# Fitting a minibinder to a DUF3052 protein

A surface rich in arginine and lysine poses an awkward chemical problem. Its charges are already well served by water, so a binder has to replace whatever solvation it strips away. This site on a DUF3052 domain-containing protein from Bacteroidota also mixed in acidic residues and a strand with backbone groups available for hydrogen bonding.

Target sequence: MKDLLRKLRYKDQQRILVLNADKGVVERLKKDNPELVIDTAIDPRFPYGLMLIFVKFMDEVDEMAPKAIHNLVADGHLWFAYPRRGNGKNGSDLDRDHGWGMLLDRGFDRVERIVINDDWAALRFRNIRFIKSARYR

Starting minibinder, 67 residues: MKITKEDVINLYKSVKSAYDNAGRDYTISPDYDSVKDEFEFQGIEIEESDIQVSEEELEAIAEEIYN

Computed backbone of the complex, before any changes:
Amino acid sequence: MKDLLRKLRYKDQQRILVLNADKGVVERLKKDNPELVIDTAIDPRFPYGLMLIFVKFMDEVDEMAPKAIHNLVADGHLWFAYPRRGNGKNGSDLDRDHGWGMLLDRGFDRVERIVINDDWAALRFRNIRFIKSARYR
Amino acid sequence: MKITKEDVINLYKSVKSAYDNAGRDYTISPDYDSVKDEFEFQGIEIEESDIQVSEEELEAIAEEIYN
Repeated sequence: MKDLLRKLRYKDQQRILVLNADKGVVERLKKDNPELVIDTAIDPRFPYGLMLIFVKFMDEVDEMAPKAIHNLVADGHLWFAYPRRGNGKNGSDLDRDHGWGMLLDRGFDRVERIVINDDWAALRFRNIRFIKSARYR
Repeated sequence: MKITKEDVINLYKSVKSAYDNAGRDYTISPDYDSVKDEFEFQGIEIEESDIQVSEEELEAIAEEIYN
């Protein structure tokens, strides 16, 4: 597996946010970069440059998106991870194209998708003001 | 099934075409996991070992098509 930090477009952030991830994901990130500070709860006084937020359902996106956007630096890297195969077992209502209405309503749209592992993929959302092609529509 | 360089180029072109009409810069990450997942999303089941190009070539293809 390629370095997950590289896939997340990590550069030089000293402190990132990872919410609701399996312990293995957080432990892997810390092992790959021991100097990296990984918050597993939002510090409301810190504007994050990179966020990775694990969700299974649309109502979790609806709850978390406003909080994430509030603590995100301008054009920070905002990732939402979701189940790749949201079959009937987990009942997930998220996929690549569906469940992201709260983010769209707040002016963020999908710009990249990655695979994290066998169970999870992630979408990067960017404020449309920074998306060059959207600006000229 | 063998996935050639041309198949990868066509995959990226299809993704770009689907979103370019909406004025979006949506892409897929140029690595084996993400490319396999996008083929699967489009209904084509493959293995990573079916991909005939290196990940470095995937990066080059994606960069050429989107830049």

All structures and binding effects described here were computed, not measured.

In the starting model, a binder loop ran along target residues 109 to 114, while acidic side chains on the binder's second helix faced target K7, R84, R85, R96 and R113. Each candidate was built from and compared with the best design so far, called the reference. Residues belong to the binder unless marked as the target's.

1. Carrying G23D, R24D, T27L and E38A, the modelled complex appeared less stable than the reference. G23 had made backbone hydrogen bonds to target S133 and A134, and T27 to target V111 and R113. R24 and E38 had formed salt bridges with target D109 and R96, respectively. The candidate could not be placed reliably, so losing those bridges was only a plausible cause.

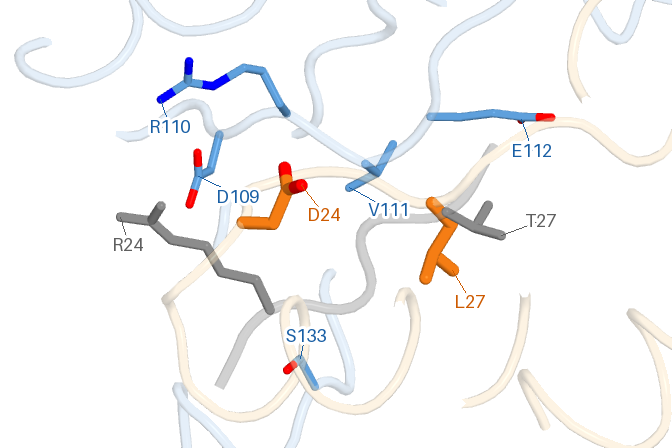
T27L and R24D near target D109, R110, V111 and E112, with old side chains gray, new ones orange and target residues blue. Here and below, any dashes link polar atoms that lie close in one sampled model; the text counts only contacts that most of the models share.

2. Next came T27L alone. Predicted verdict: neutral. Leucine kept this loop position's backbone bond to target R113 but lost the bond to target V111 and the packing against target E112, which S29 picked up. Backbone pairing needs no particular side chain, which may explain the tolerance. The starting design remained the reference.

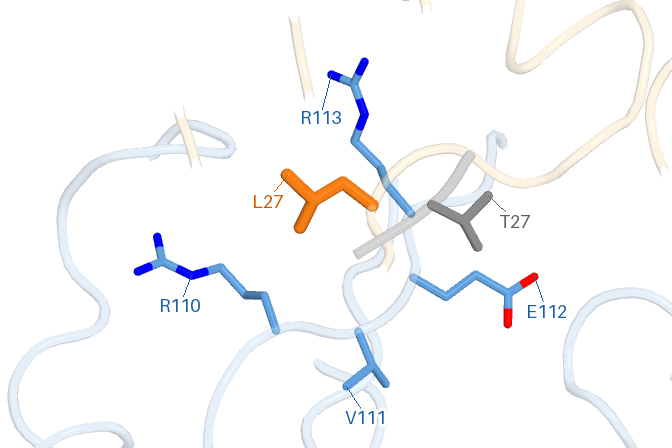
T27L beside target R110, V111, E112 and R113.

3. The T27M and E59Q variant was predicted to bind the target about as well. Methionine retained the packing on target E112 and the backbone bond to target R113. In the third helix, glutamine gave up salt bridges to target K2 and R6, suggesting that these contributed little, as is common for exposed ion pairs. Neither substitution was kept.

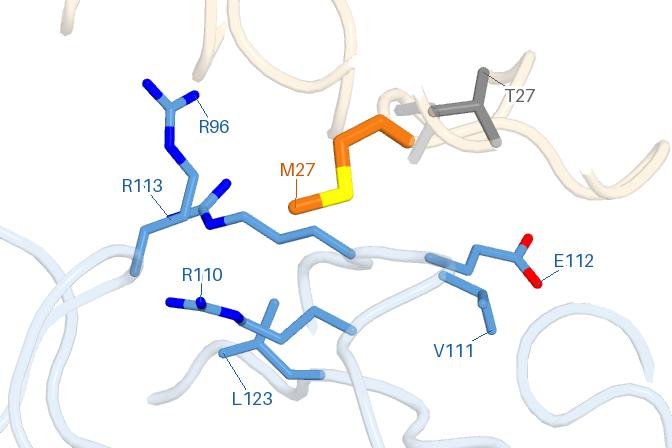
T27M with target R96, R110 through R113, and L123.

4. The S29D substitution boosted predicted affinity and became part of the reference. Like serine, this loop aspartate bonded to the backbone of target R113 and lay against target I114, but it also brought a negative charge near target E112. Elsewhere, D33 switched its salt bridge from target K7 to target R84, D37 and F41 gained packing on target R113, and T27 and D31 lost some packing. That rearrangement, or general attraction to a basic surface, may have outweighed the local repulsion.

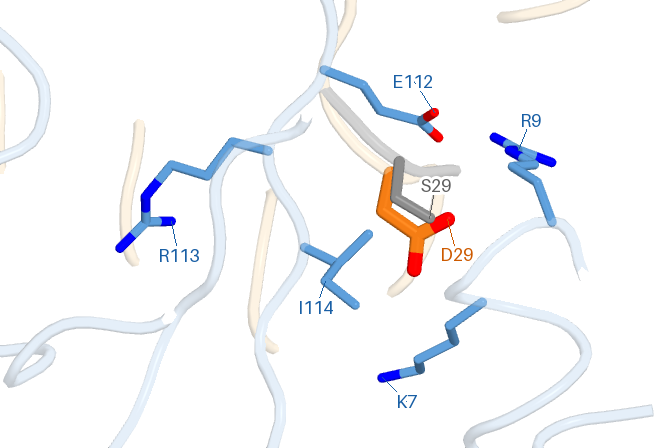
S29D among target K7, E112, R113 and I114.

5. Relative to the reference, Y19M, D25E, I28L and D31L greatly weakened the predicted association. Y19, in the first helix, and I28 had only grazed the target. The loop aspartates had done more: D25 hydrogen-bonded to target K132 and S133, and D31 paired with target K7. Their replacement was a reasonable suspect, but no dependable structure emerged to confirm it.

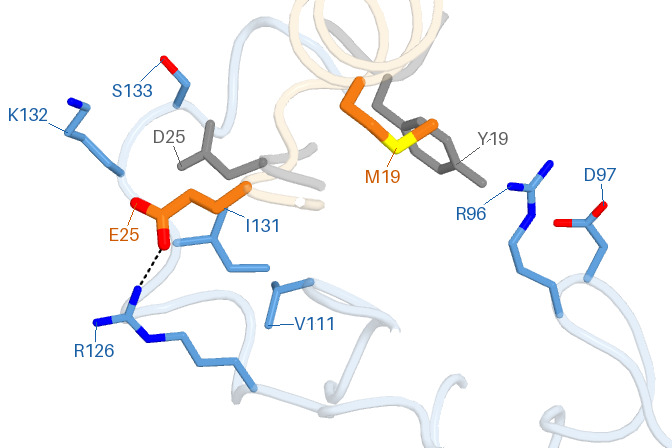
D25E and Y19M with target R96, D97, I131, K132 and S133.

6. Carrying Y19K, R24D, T27L and S34D, the binder formed a far weaker computed interaction than the reference. Y19 and S34 had made only light contact, and T27L had been tolerated in the starting design. Reversing the charge of R24, the partner of target D109, could have turned attraction into repulsion, although the new arrangement was too uncertain to tell.

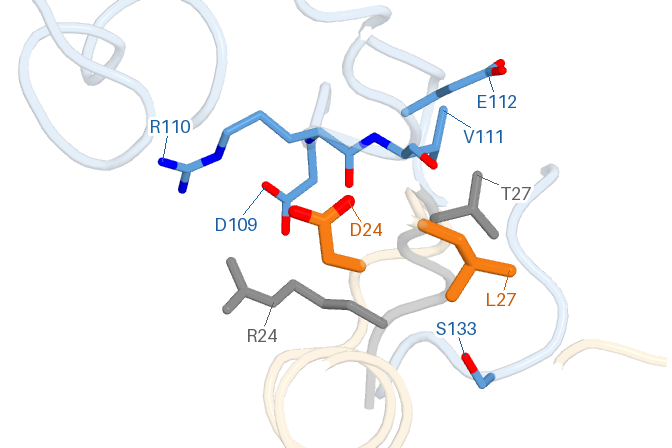
R24D and T27L laid onto the earlier pose, near target D109, R110, V111 and E112.

7. With R24K and I28K, the modelled complex appeared much less stable than the reference. Lysine preserved the charge at position 24 but lacked the flat guanidinium group that arginine could offer target D109. At position 28, it put a positive charge where isoleucine had brushed target R113. Either could have hurt, and the new contacts remained unresolved.

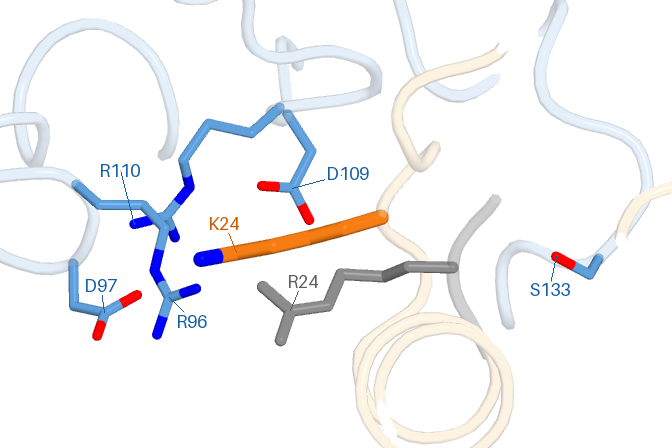
R24K overlaid on the earlier pose, with target D109, R110 and S133.

8. R24L was paired with D37F. Predicted verdict: a large loss. R24 had bridged to target D109, while D37, in the second helix, had engaged target R84 and R113. The model found no convincing placement for this candidate. Hydrophobic side chains cannot replace ion pairs, a likely explanation that left each substitution's share unknown.

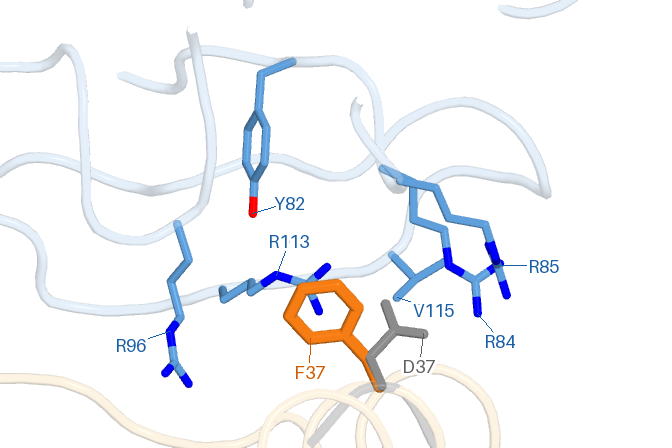
D37F laid onto the earlier pose, among target R84, R85, R96 and R113.

9. The A22G, D25T, I28F and E59Q variant was predicted to bind better, and it became the reference. G22 gained a backbone hydrogen bond to target R135, where alanine had made no steady contact. Position 25 left target residues 131 to 133, with threonine resting against target D109 and R135 and bonding to the backbone of target R110. F28 and Q59 made only glancing contact. Meanwhile, R24 left target D109, and Y26 gained packing on target R96 and a hydrogen bond to target D97. Flexible glycine and neutral threonine may have helped reseat the loop, but no substitution was tested separately.

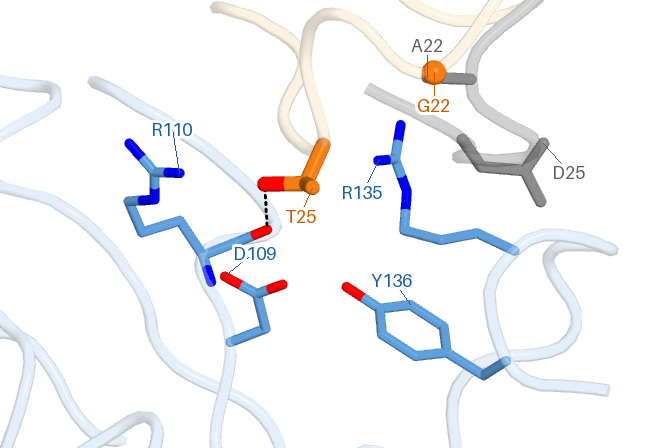
D25T and A22G near target D109, R110 and R135, with the old binder laid onto the new pose.

10. Together, E38M and F41I severely compromised predicted affinity. Both second-helix positions had addressed target R96, the glutamate through a salt bridge and the phenylalanine through packing. No trustworthy complex resulted. Removing both the countercharge and the aromatic face probably left that arginine poorly accommodated.

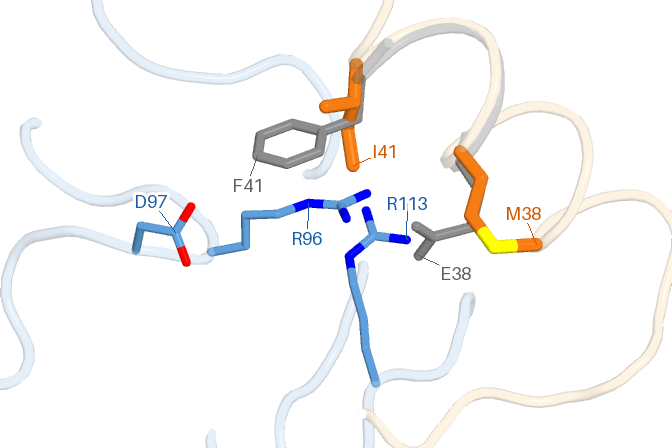
F41I and E38M overlaid on the earlier pose, beside target R96, D97 and R113.

11. Relative to the reference, Y26F and F41L sharply weakened the modelled association. Y26 had nestled against target R96, R110 through R113, and L123, while hydrogen-bonding to target D97. Phenylalanine kept the ring but dropped the hydroxyl, and leucine removed the other ring beside target R96. With both changed and the binding geometry uncertain, the hydroxyl's own value stayed unknown.

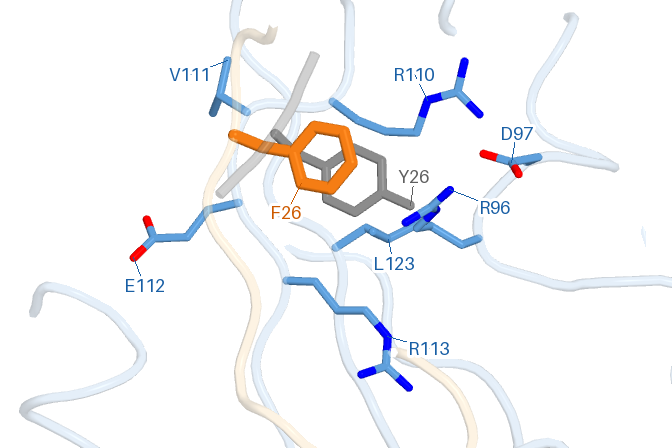
Y26F among target R96, D97, R113 and L123.

12. Carrying T25S and T27L, the binder formed a much weaker predicted interaction than the reference. Serine still hydrogen-bonded to target R110, though no longer to its backbone, and lost the packing on target D109. Leucine preserved the backbone pairing but dropped threonine's additional bond to target V111. D29 gained a salt bridge to target K2. The earlier neutrality of T27L pointed toward the missing methyl group at position 25, although T27 may have mattered more in the reseated loop.

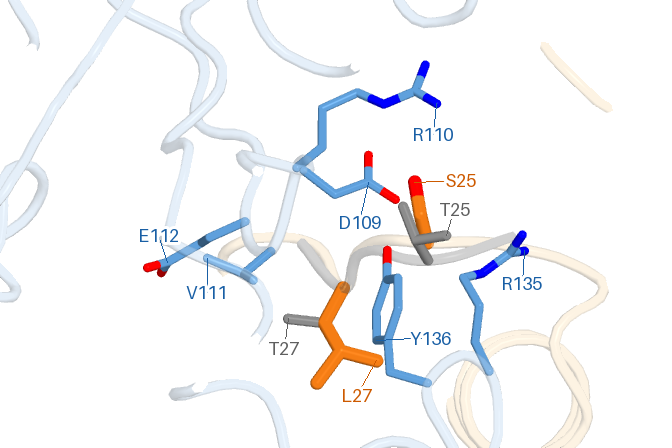
T25S and T27L beside target D109, R110, V111 and R135.

13. With T25L, D31L, D33E and E40S, the computed complex appeared far less stable than the reference. Leucine could not reproduce the hydroxyl bond from T25 to target R110. D31, D33 and E40 had paired with target K7, R84 and R85, respectively, and only position 33 stayed acidic. The combined loss of polar partners was a likely cause, though the model settled on no clear binding mode.

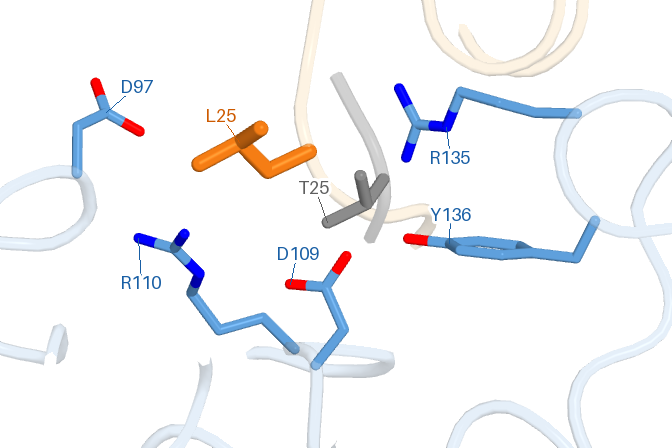
T25L near target D109, R110, R135 and Y136.

14. This candidate combined G22L, E38Q, F41N and Q59E. Predicted verdict: a large loss. Leucine may have restricted the backbone that let G22 reach target R135, while the two amides replaced the charge and the ring facing target R96. Q59 had merely skimmed target R6. Without a reliable structure, these explanations remained tentative.

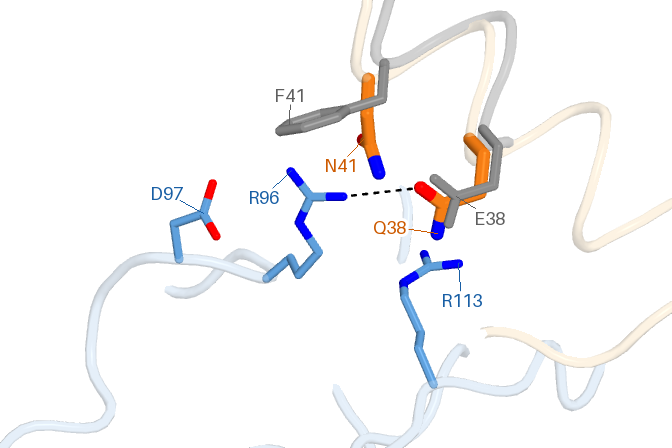
E38Q and F41N with target R96, D97 and R113.

15. The R24D, T25P, F41D and Q59E variant was predicted to bind far worse. The binder shifted, leaving D24 and P25 in only marginal contact. The hydrogen bonds from positions 22, 25 and 26 to target R135, R110 and D97 disappeared. D41 and E59 formed salt bridges with target R96 and K2, respectively, but these apparently could not offset the disturbed loop, where proline offered neither a hydroxyl nor much flexibility.

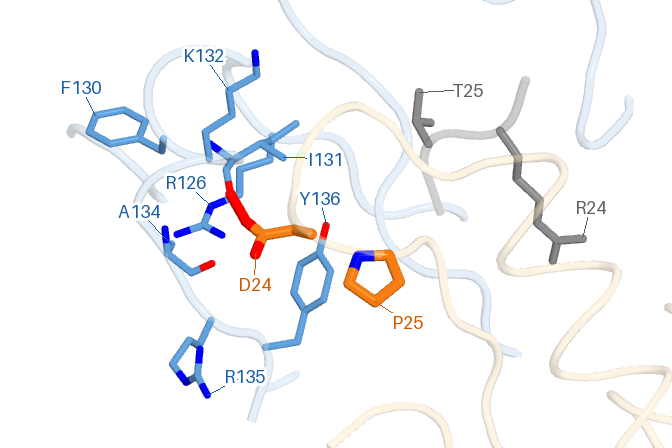
T25P and R24D near target I131, K132, R135 and Y136, with the old binder laid onto the new pose.

16. The Y26E substitution severely compromised predicted affinity, and no credible bound arrangement remained. This time the effect belonged to a single loop position. Glutamate presumably could not reproduce the ring's broad packing against target R96, L123 and the strand, and it offered a like charge to target D97 in place of a hydrogen bond donor.

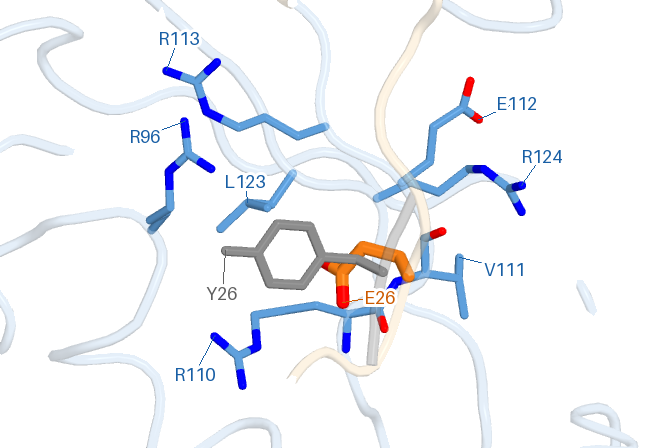
Y26E overlaid on the earlier pose, among target R96, R110 through R113, and L123.

17. Relative to the reference, G23I and F41D greatly strengthened the predicted association, and both were carried forward. Aspartate kept phenylalanine's packing on target R96 and added a salt bridge, despite lying near target D97. D37 gained a backbone hydrogen bond to target R96 and packing on target R84. I23 made no lasting contact where glycine had grazed target R135, and G22 and T25 also let go of that residue. The new bridge was an appealing explanation, but F41D had also appeared in candidate 15, and G23I may have contributed through loop shape.

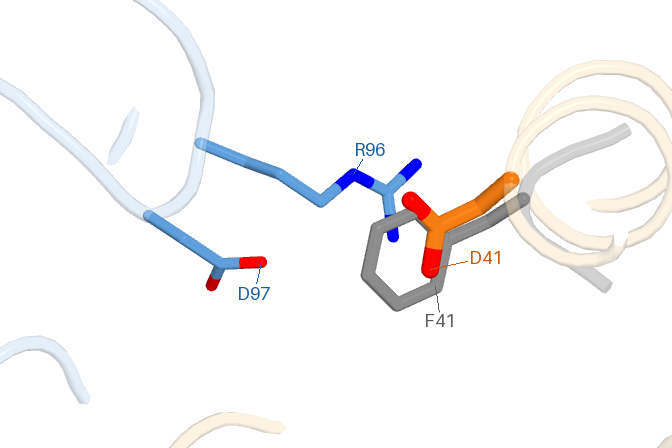
F41D beside target R96 and D97.

18. Carrying Y26K, T27Q, D31W and E38W, the binder formed a far weaker modelled interaction than the reference. These substitutions removed the Y26 ring, the T27 hydroxyl that had bonded to target V111, and the acids paired with target K7 and R96. The candidate's position could not be established, and any of those losses could have contributed.

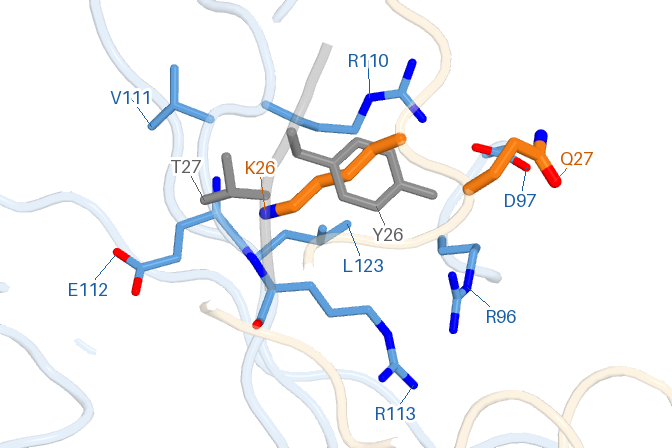
Y26K and T27Q laid onto the earlier pose, with target R96, D97, V111 and R113.

The best design overall was candidate 17, predicted to bind far better than the start and modelled with a confident interface. It carried A22G, G23I, D25T, I28F, S29D, F41D and E59Q.

Final sequence: MKITKEDVINLYKSVKSAYDNGIRTYTFDPDYDSVKDEFEDQGIEIEESDIQVSEEELQAIAEEIYN

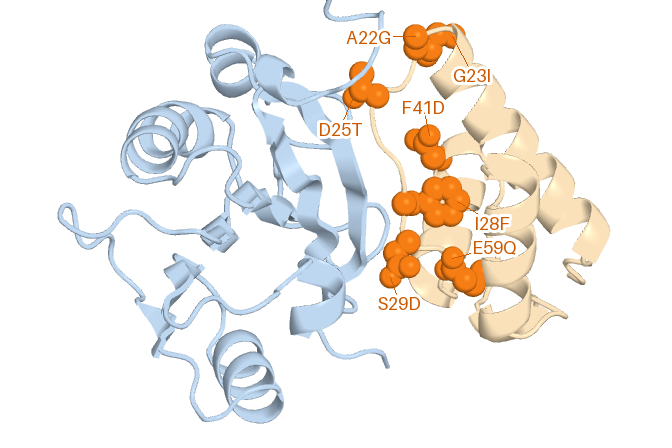
The final complex, with the target pale blue, the binder pale orange and side chains that differ from the start as orange spheres.

The predictions favored a loop fitted closely to the target strand. Position 26 called for tyrosine, with its ring broadly packed and its hydroxyl available to target D97. Threonine suited position 25, beside target D109 and R110. Position 27 supplied backbone pairing with target V111 and R113, and tolerated leucine or methionine in the starting design.

Beyond that stretch, the predictions favored acids facing basic residues: D31 for target K7, D33 for target R84, D37 for target R84 and R113, and E38 and D41 for target R96. Support for these came from modelled contacts and combined substitutions. Only aspartate at position 29 produced a gain on its own, while charge at position 59 appeared dispensable.

The clearest thing to avoid was trading the Y26 ring for glutamate, so extra negative charge was not welcome everywhere. With less certainty, because other substitutions came along, the predictions also argued against replacing R24, putting serine, leucine or proline at position 25, and exchanging the interface acids for hydrophobic side chains.